Mutating a minibinder against an anticodon-binding domain-containing protein

The target was an anticodon-binding domain-containing protein.

Target sequence, possibly a single domain of the protein: MIHRAVLGSLERFFGVLIEHYAGDFPLWLSPVQAHVLPVTDTQLDYCKEVTSKLKANGIRGELCQGERLPKLIRNSEMQKIPLMAVVGAKEVETGTVTVRSRFGGDLGTMPIDDFVSTIKSAIESKASI

Starting minibinder sequence: HSHMSREQAERIIEILEGAIEFLREELREVERSGESEAERRRIISLINMGERLLIFFQYRLRILNNQ

The two are predicted to dock like this:
Amino acid sequence: MIHRAVLGSLERFFGVLIEHYAGDFPLWLSPVQAHVLPVTDTQLDYCKEVTSKLKANGIRGELCQGERLPKLIRNSEMQKIPLMAVVGAKEVETGTVTVRSRFGGDLGTMPIDDFVSTIKSAIESKASI
Amino acid sequence: HSHMSREQAERIIEILEGAIEFLREELREVERSGESEAERRRIISLINMGERLLIFFQYRLRILNNQ
Repeated sequence: MIHRAVLGSLERFFGVLIEHYAGDFPLWLSPVQAHVLPVTDTQLDYCKEVTSKLKANGIRGELCQGERLPKLIRNSEMQKIPLMAVVGAKEVETGTVTVRSRFGGDLGTMPIDDFVSTIKSAIESKASI
Repeated sequence: HSHMSREQAERIIEILEGAIEFLREELREVERSGESEAERRRIISLINMGERLLIFFQYRLRILNNQ
């Protein structure tokens, strides 16, 4: 017998715990490890590619959209997301992302593959970057 | 920083342990009954989330106990 109402209640309870206490999650334990943020809607296709690449490598990434970039950044900061990958026209053209870390600050612009490798290494070593 | 007492951490850990035990029993039932793969994946996702939360609060309790 499946107790669907109890499952829904547990999901909401876990969500409340994450929302209330998530500010102390290290990168390797965070429910969402990276937000991918477009500067404008013209970068959305590339952002989907970046997000898919993260997920294919076992990294919990989410694409954020529907707001202007400053609000997307503020929302990610309020959620205490460890990493933001900002994508503008230059990043699309060069196959890169510009990375901000809650722990290390501005990590600069890097190729997608370097971003993925850096995160995987940090998760494996339980480091924060 | 969220402020959390030792007693709050202990209570949350106890609740999470019970929740994870309940979810593991539900998973066994889904696997026995041959229910949809979607339900199986949902339950596994909830178990994984609960286990991460459990590790987080156990870590916080260790810090509190070392003060």

All structures and binding effects described here were computed, and none were measured.

The first trial combined L46Y and L53G in the binder's second helix, which weakened the predicted association relative to the starting sequence. Neither design had a reliable pose, so contacts could not explain the result. Glycine removes a side chain and tends to destabilize a helix, but its effect could not be separated from the tyrosine's.

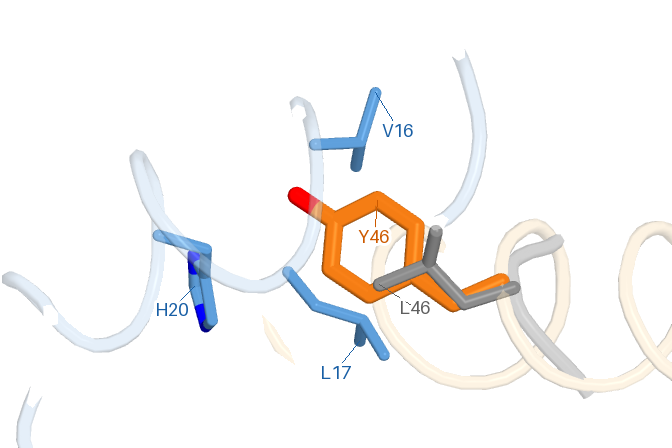
L46Y near target Val16, Leu17 and His20, with the old binder laid onto the new pose, the old side chain in gray, the new one in orange and target residues in blue. Here and below, any dashes link polar atoms that lie close in one sampled model; the discussion ignores those that don't recur across predictions.

Carrying G50W and F56D, the binder in trial 2 had a weaker predicted interaction than the parent sequence, meaning the best design so far. The second helix gained a bulky ring at one position and traded a ring for a negative charge at another. Its placement on the target remained uncertain.

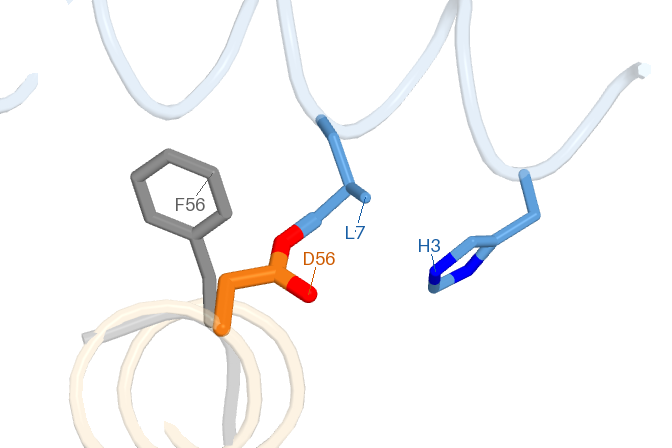
F56D near target His3 and Leu7, with the old binder laid onto the new pose.

Trial 3 paired E26Q with R52K, and the predicted call was no difference. These were mild mutations, removing a charge in the first helix and preserving one in the second. There was still no trustworthy pose to interpret.

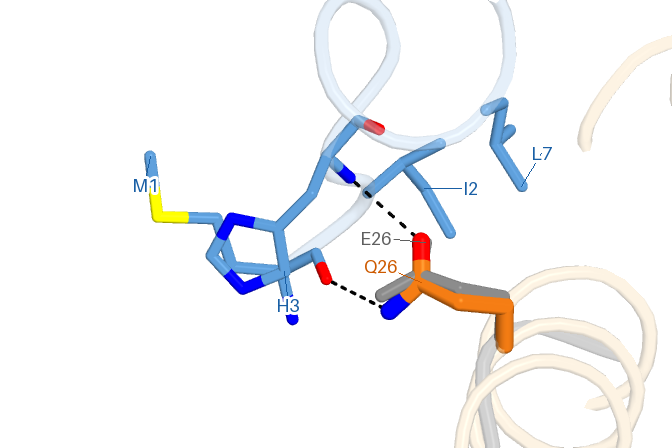
E26Q near target Met1, Ile2, His3 and Leu7, with the old binder overlaid on the new pose.

In trial 4, M4V and I55F left the modelled hold on the target neither tighter nor looser. A shorter hydrophobic side chain in the N-terminal loop and an aromatic one in the second helix did not settle where the binder sat.

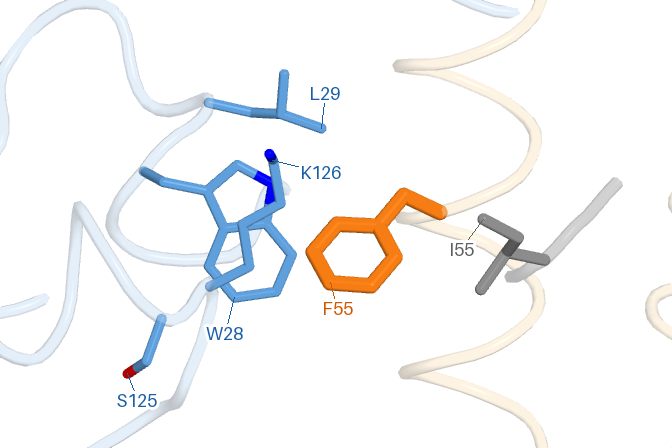
I55F with target Trp28, Leu29, Ser125 and Lys126.

With E39L and R52T in trial 5, predicted affinity showed no departure from the parent sequence. Both mutations removed charges from the second helix, and the binding mode stayed unresolved. The starting design remained the parent sequence.

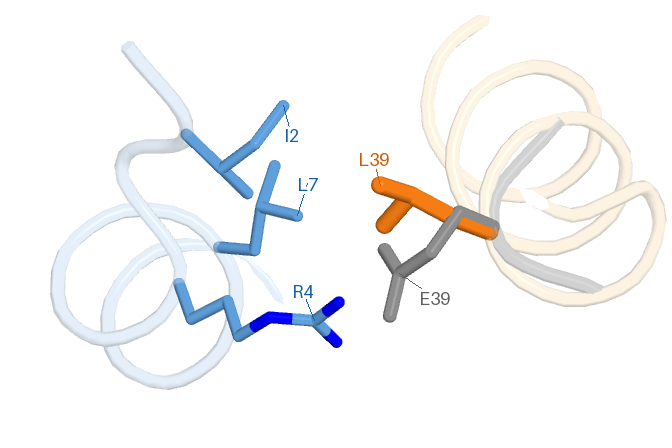
E39L near target Ile2, Arg4 and Leu7, with the old binder overlaid on the new pose.

Trial 6 introduced A19N and I55E, and predicted engagement of the target intensified greatly. The binder now had a well-defined pose. Its Asn19, in the first helix, lay against target Leu10 and Phe14, while its Glu55, in the second, rested on Leu29 in a target loop. Asparagine reaches farther than alanine, and glutamate can lay its methylene groups against a leucine while leaving its charge in water. Either might have helped, but neither mutation was tested alone. Both were carried forward.

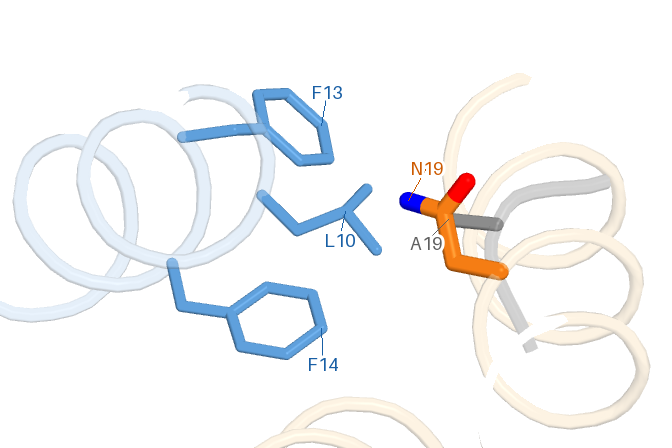
A19N with target Leu10, Phe13 and Phe14.

In trial 7, R42Y did not appreciably alter the predicted association relative to the new parent sequence. Binder Arg42, in the second helix, had formed a salt bridge with target Glu11 while sitting near the like charge of target Arg4. Tyrosine hydrogen-bonded to that glutamate and packed against it and target Leu7. Giving up an attraction along with a repulsion may have been an even trade, and contacts elsewhere were both gained and lost. The arginine stayed.

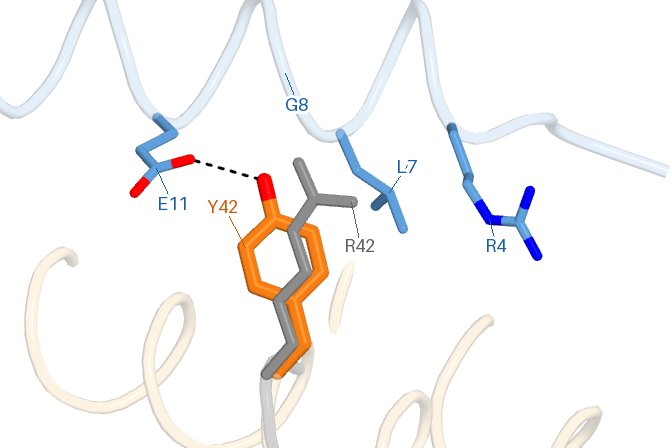
R42Y with target Arg4, Leu7, Gly8 and Glu11.

Carrying N19L, the binder in trial 8 formed a far weaker predicted interaction than the parent sequence. Leucine kept the contact with target Leu10 but touched Phe13 in place of Phe14. A hydrophobic residue would seem a natural match for these neighbors, so the contacts did not readily explain the loss. The shape or polarity of asparagine may have mattered, and it was retained.

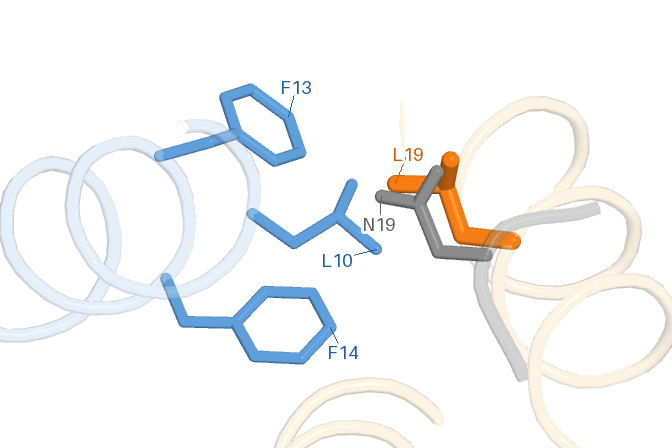
N19L with target Leu10, Phe13 and Phe14.

Trial 9 combined M4L with I15Q, and the predicted call was better. Binder Leu4, in the N-terminal loop, lay against target Tyr21 as methionine had. Binder Gln15, in the first helix, met target Phe13 as isoleucine had. Leucine is less flexible than methionine and glutamine suits a partly exposed helical site, but unchanged partners left the source of the gain unclear. Both mutations entered the parent sequence.

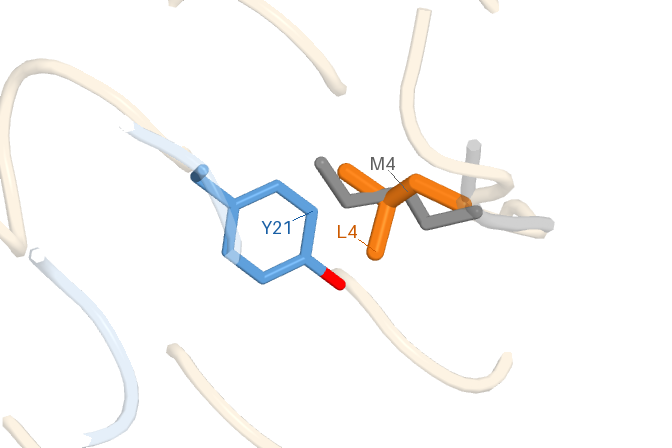
M4L with target Tyr21.

In trial 10, H1I and L46F loosened the modelled hold. Binder His1 had hydrogen-bonded to target Asp24, whereas isoleucine only rested against it. Binder Phe46 met the same target residues as the leucine it replaced, namely Leu7, Glu11 and Phe14, and binder Tyr59 lost touch with target Leu29. The missing hydrogen bond or the bulkier ring could have been responsible, although binder Ser2 gained a hydrogen bond to target Asp24. Neither mutation was kept.

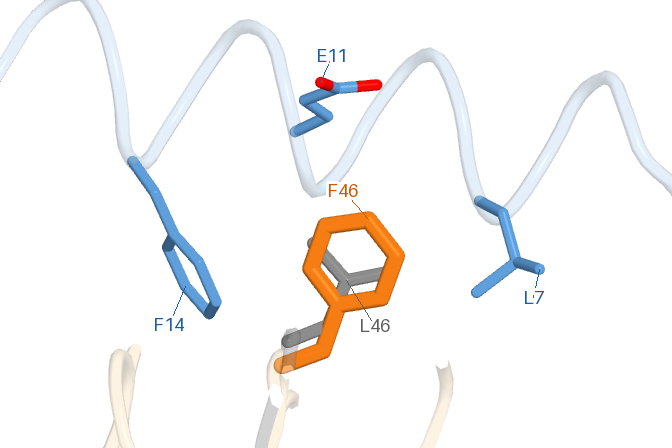
L46F with target Leu7, Glu11 and Phe14.

With S2F and L23F in trial 11, predicted affinity declined steeply from the parent sequence. Binder Ser2 had hydrogen-bonded to the backbone of target His20, touched target Tyr21 and used its own backbone to bond to target Asp24. Binder Leu23, in the first helix, had covered target Leu10 and Phe14. The variant could no longer be placed reliably, suggesting that at least one of these sites could not accommodate a large ring.

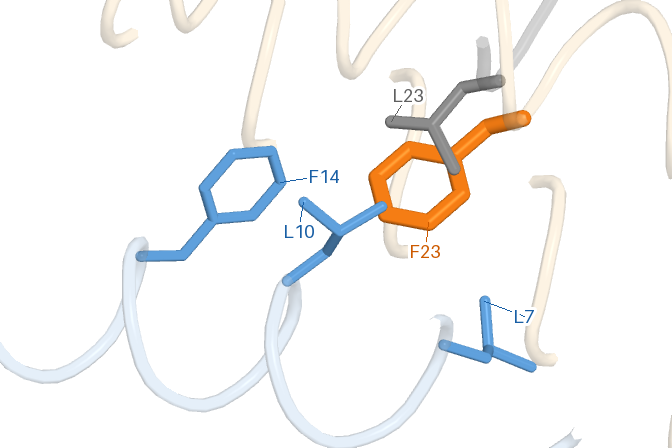
L23F with target Leu7, Leu10 and Phe14.

Trial 12 tested F56W alone, and predicted engagement waned sharply. Binder Phe56, in the second helix, had nestled among target Tyr21, Asp24, Phe25, Pro26 and Leu29. Tryptophan kept these partners except Tyr21. The backbone hydrogen bond from binder Ser2 to target Asp24 also disappeared, as did the contact of binder Tyr59 with target Leu29. The larger ring probably fitted poorly and disturbed its neighbors. A new salt bridge from binder Glu55 to target Lys126 did not make up the loss.

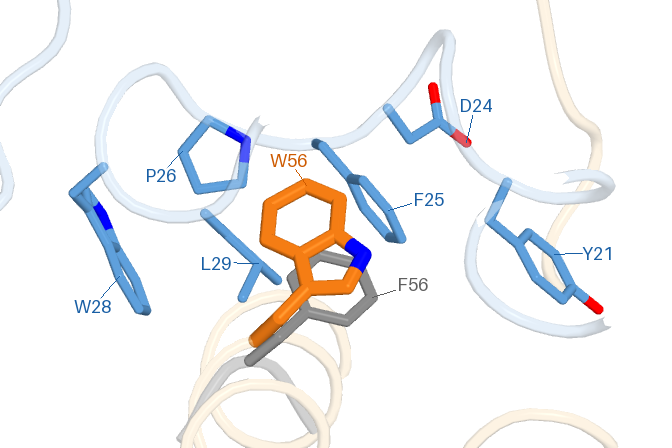
F56W with target Tyr21, Asp24, Phe25, Pro26, Trp28 and Leu29.

In trial 13, R52I greatly strengthened the predicted association relative to the parent sequence. Binder Arg52, in the second helix, had pressed against target Arg60, bringing positive charges together. Isoleucine kept the contact without the charge, so relief of repulsion was a likely reason. Threonine had also removed this charge in trial 5 with no net gain, but that was alongside E39L and before the binder had a defined pose. R52I was carried forward.

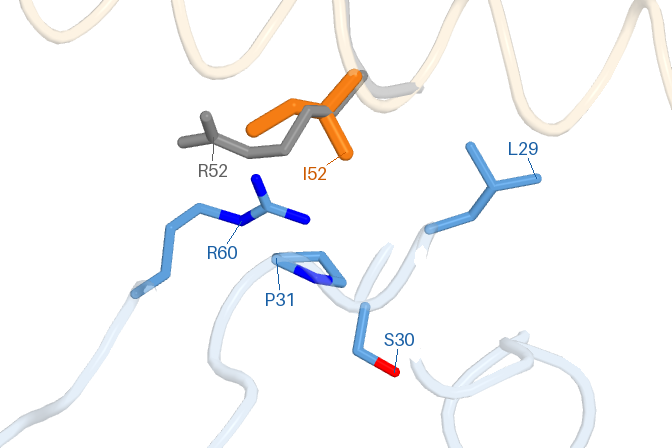
R52I with target Leu29, Ser30, Pro31 and Arg60.

Carrying L53Y and F56M, the binder in trial 14 had a far weaker predicted interaction than the parent sequence and lost its dependable pose. Binder Leu53 had sat against target Phe14, Ile18 and Phe25, beside the site filled by binder Phe56. Tyrosine added bulk and a hydroxyl to this hydrophobic patch, while methionine replaced a rigid ring with a flexible chain. Either could have spoiled the fit.

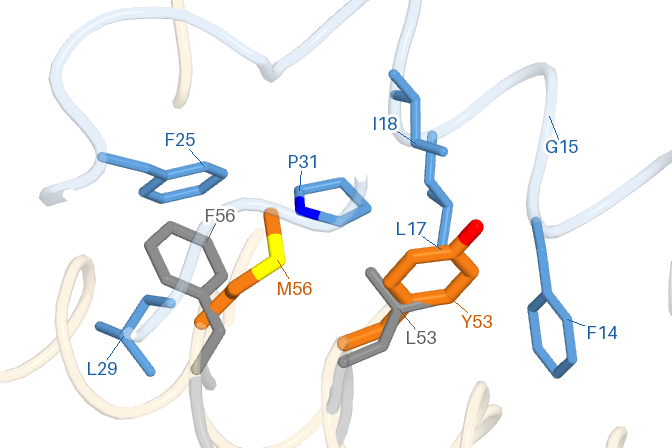
L53Y and F56M with target Phe14, Gly15, Leu17, Ile18, Phe25, Leu29 and Pro31.

Trial 15 paired Q15I with R41E, and the predicted call was no difference. The restored isoleucine touched target Phe13 just as glutamine had, and binder position 41, in the second helix, made no persistent target contact with either charge. This suggested that glutamine was not essential at position 15 in this background. The parent sequence was unchanged.

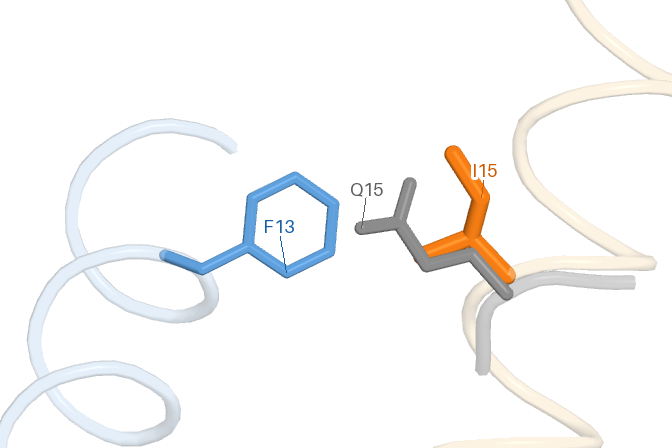
Q15I with target Phe13.

In trial 16, L16R and I52V made the modelled hold far looser, and the pose shifted. Binder Leu16, in the first helix, had packed against target Phe14, whereas arginine hydrogen-bonded to target Ser9. Binder Val52 met target Phe14, Leu29 and Pro31 in place of Arg60. Binder Asn48 picked up contacts, but binder Leu4, Ile12 and Gln15 parted from target Tyr21, Leu17 and Phe13, respectively. A charge on the hydrophobic face plausibly drove the shift, though valine's share was unknown.

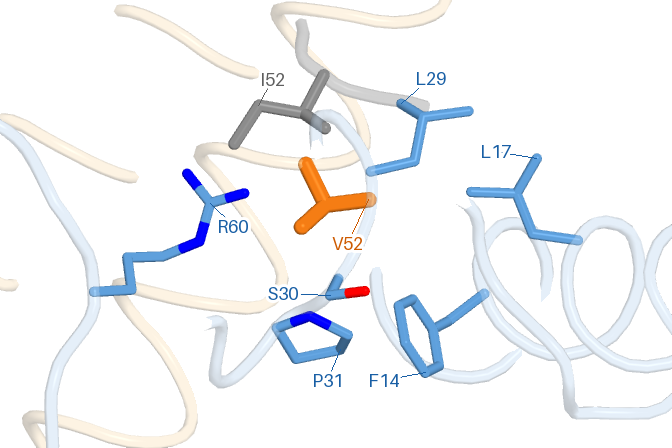
I52V with target Phe14, Leu17, Leu29, Ser30, Pro31 and Arg60.

With L16I in trial 17, predicted affinity stayed about level with the parent sequence. Isoleucine leaned on target Leu17 where leucine had touched target Phe14. One hydrophobic contact apparently stood in for another, and leucine was retained.

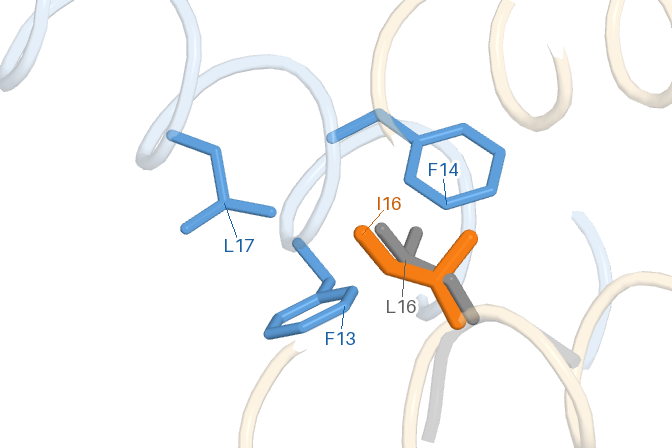
L16I with target Phe13, Phe14 and Leu17.

Trial 18 introduced L4Y and N19H, and predicted engagement persisted essentially unchanged. Binder Tyr4 lost leucine's steady contact with target Tyr21, but binder Gln8 hydrogen-bonded to that residue and binder Ile12 packed against it, perhaps compensating. Binder His19 touched target Leu10 and exchanged Phe14 for Phe13. Leucine had made the same exchange in trial 8 and fared far worse, hinting that polarity at position 19 mattered more than which ring it met. Neither mutation was kept.

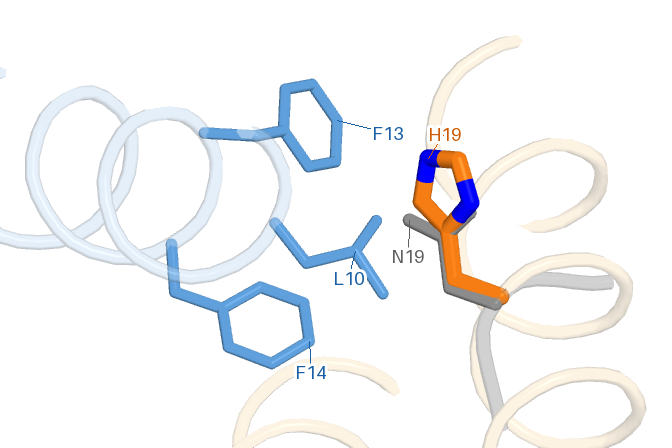
N19H with target Leu10, Phe13 and Phe14.

The best design overall came from trial 13. It carried M4L, I15Q, A19N, R52I and I55E, had a confidently modelled interface and was predicted to bind far better than the start.

Final sequence: HSHLSREQAERIIEQLEGNIEFLREELREVERSGESEAERRRIISLINMGEILLEFFQYRLRILNNQ

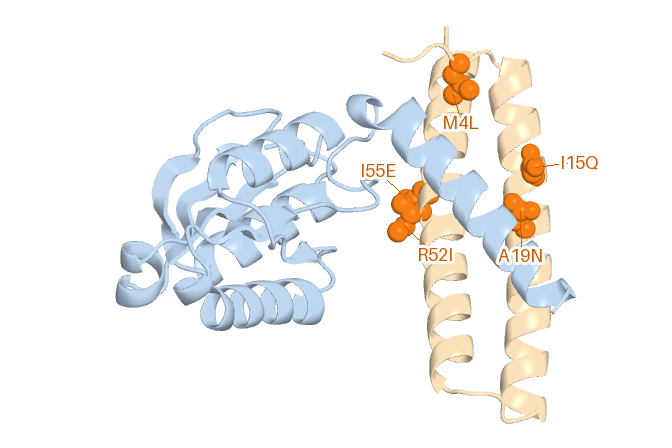
The whole final complex, with the target in pale blue, the binder in pale orange and side chains that differ from the start as orange spheres.

Against this target, the predictions favored a largely hydrophobic binder face with closely matched side-chain sizes. Binder Ile12, Leu16, Phe22 and Leu23 in the first helix, with Leu46, Met49, Leu53 and Phe57 in the second, covered the target's helical surface from Val6 to Tyr21, centered on Phe14. Binder Phe56, Glu55 and Tyr59 extended the interface onto the target loop around Leu29.

The clearest preferences came from single mutations in the binder: phenylalanine over tryptophan at 56, uncharged isoleucine over arginine at 52 opposite target Arg60, and polar asparagine over leucine at 19, where histidine also appeared tolerable. Binder positions 4, 15 and 42 seemed more forgiving, and 16 accepted leucine or isoleucine. At the edges, the favored model used polar residues, with binder His1, Ser2 and Arg60 engaging target Asp24, and binder Glu26, Glu39 and Arg42 pairing with target His3, Arg4 and Glu11, respectively.

Besides Trp56, Arg52 and Leu19 in the binder, the predictions disfavored variants that replaced its hydrogen-bonding N-terminal residues with hydrophobic ones, enlarged Leu23, Leu46 or Leu53 to aromatics, or put arginine at 16. Those mutations came in pairs, so the case against any one of them was less certain.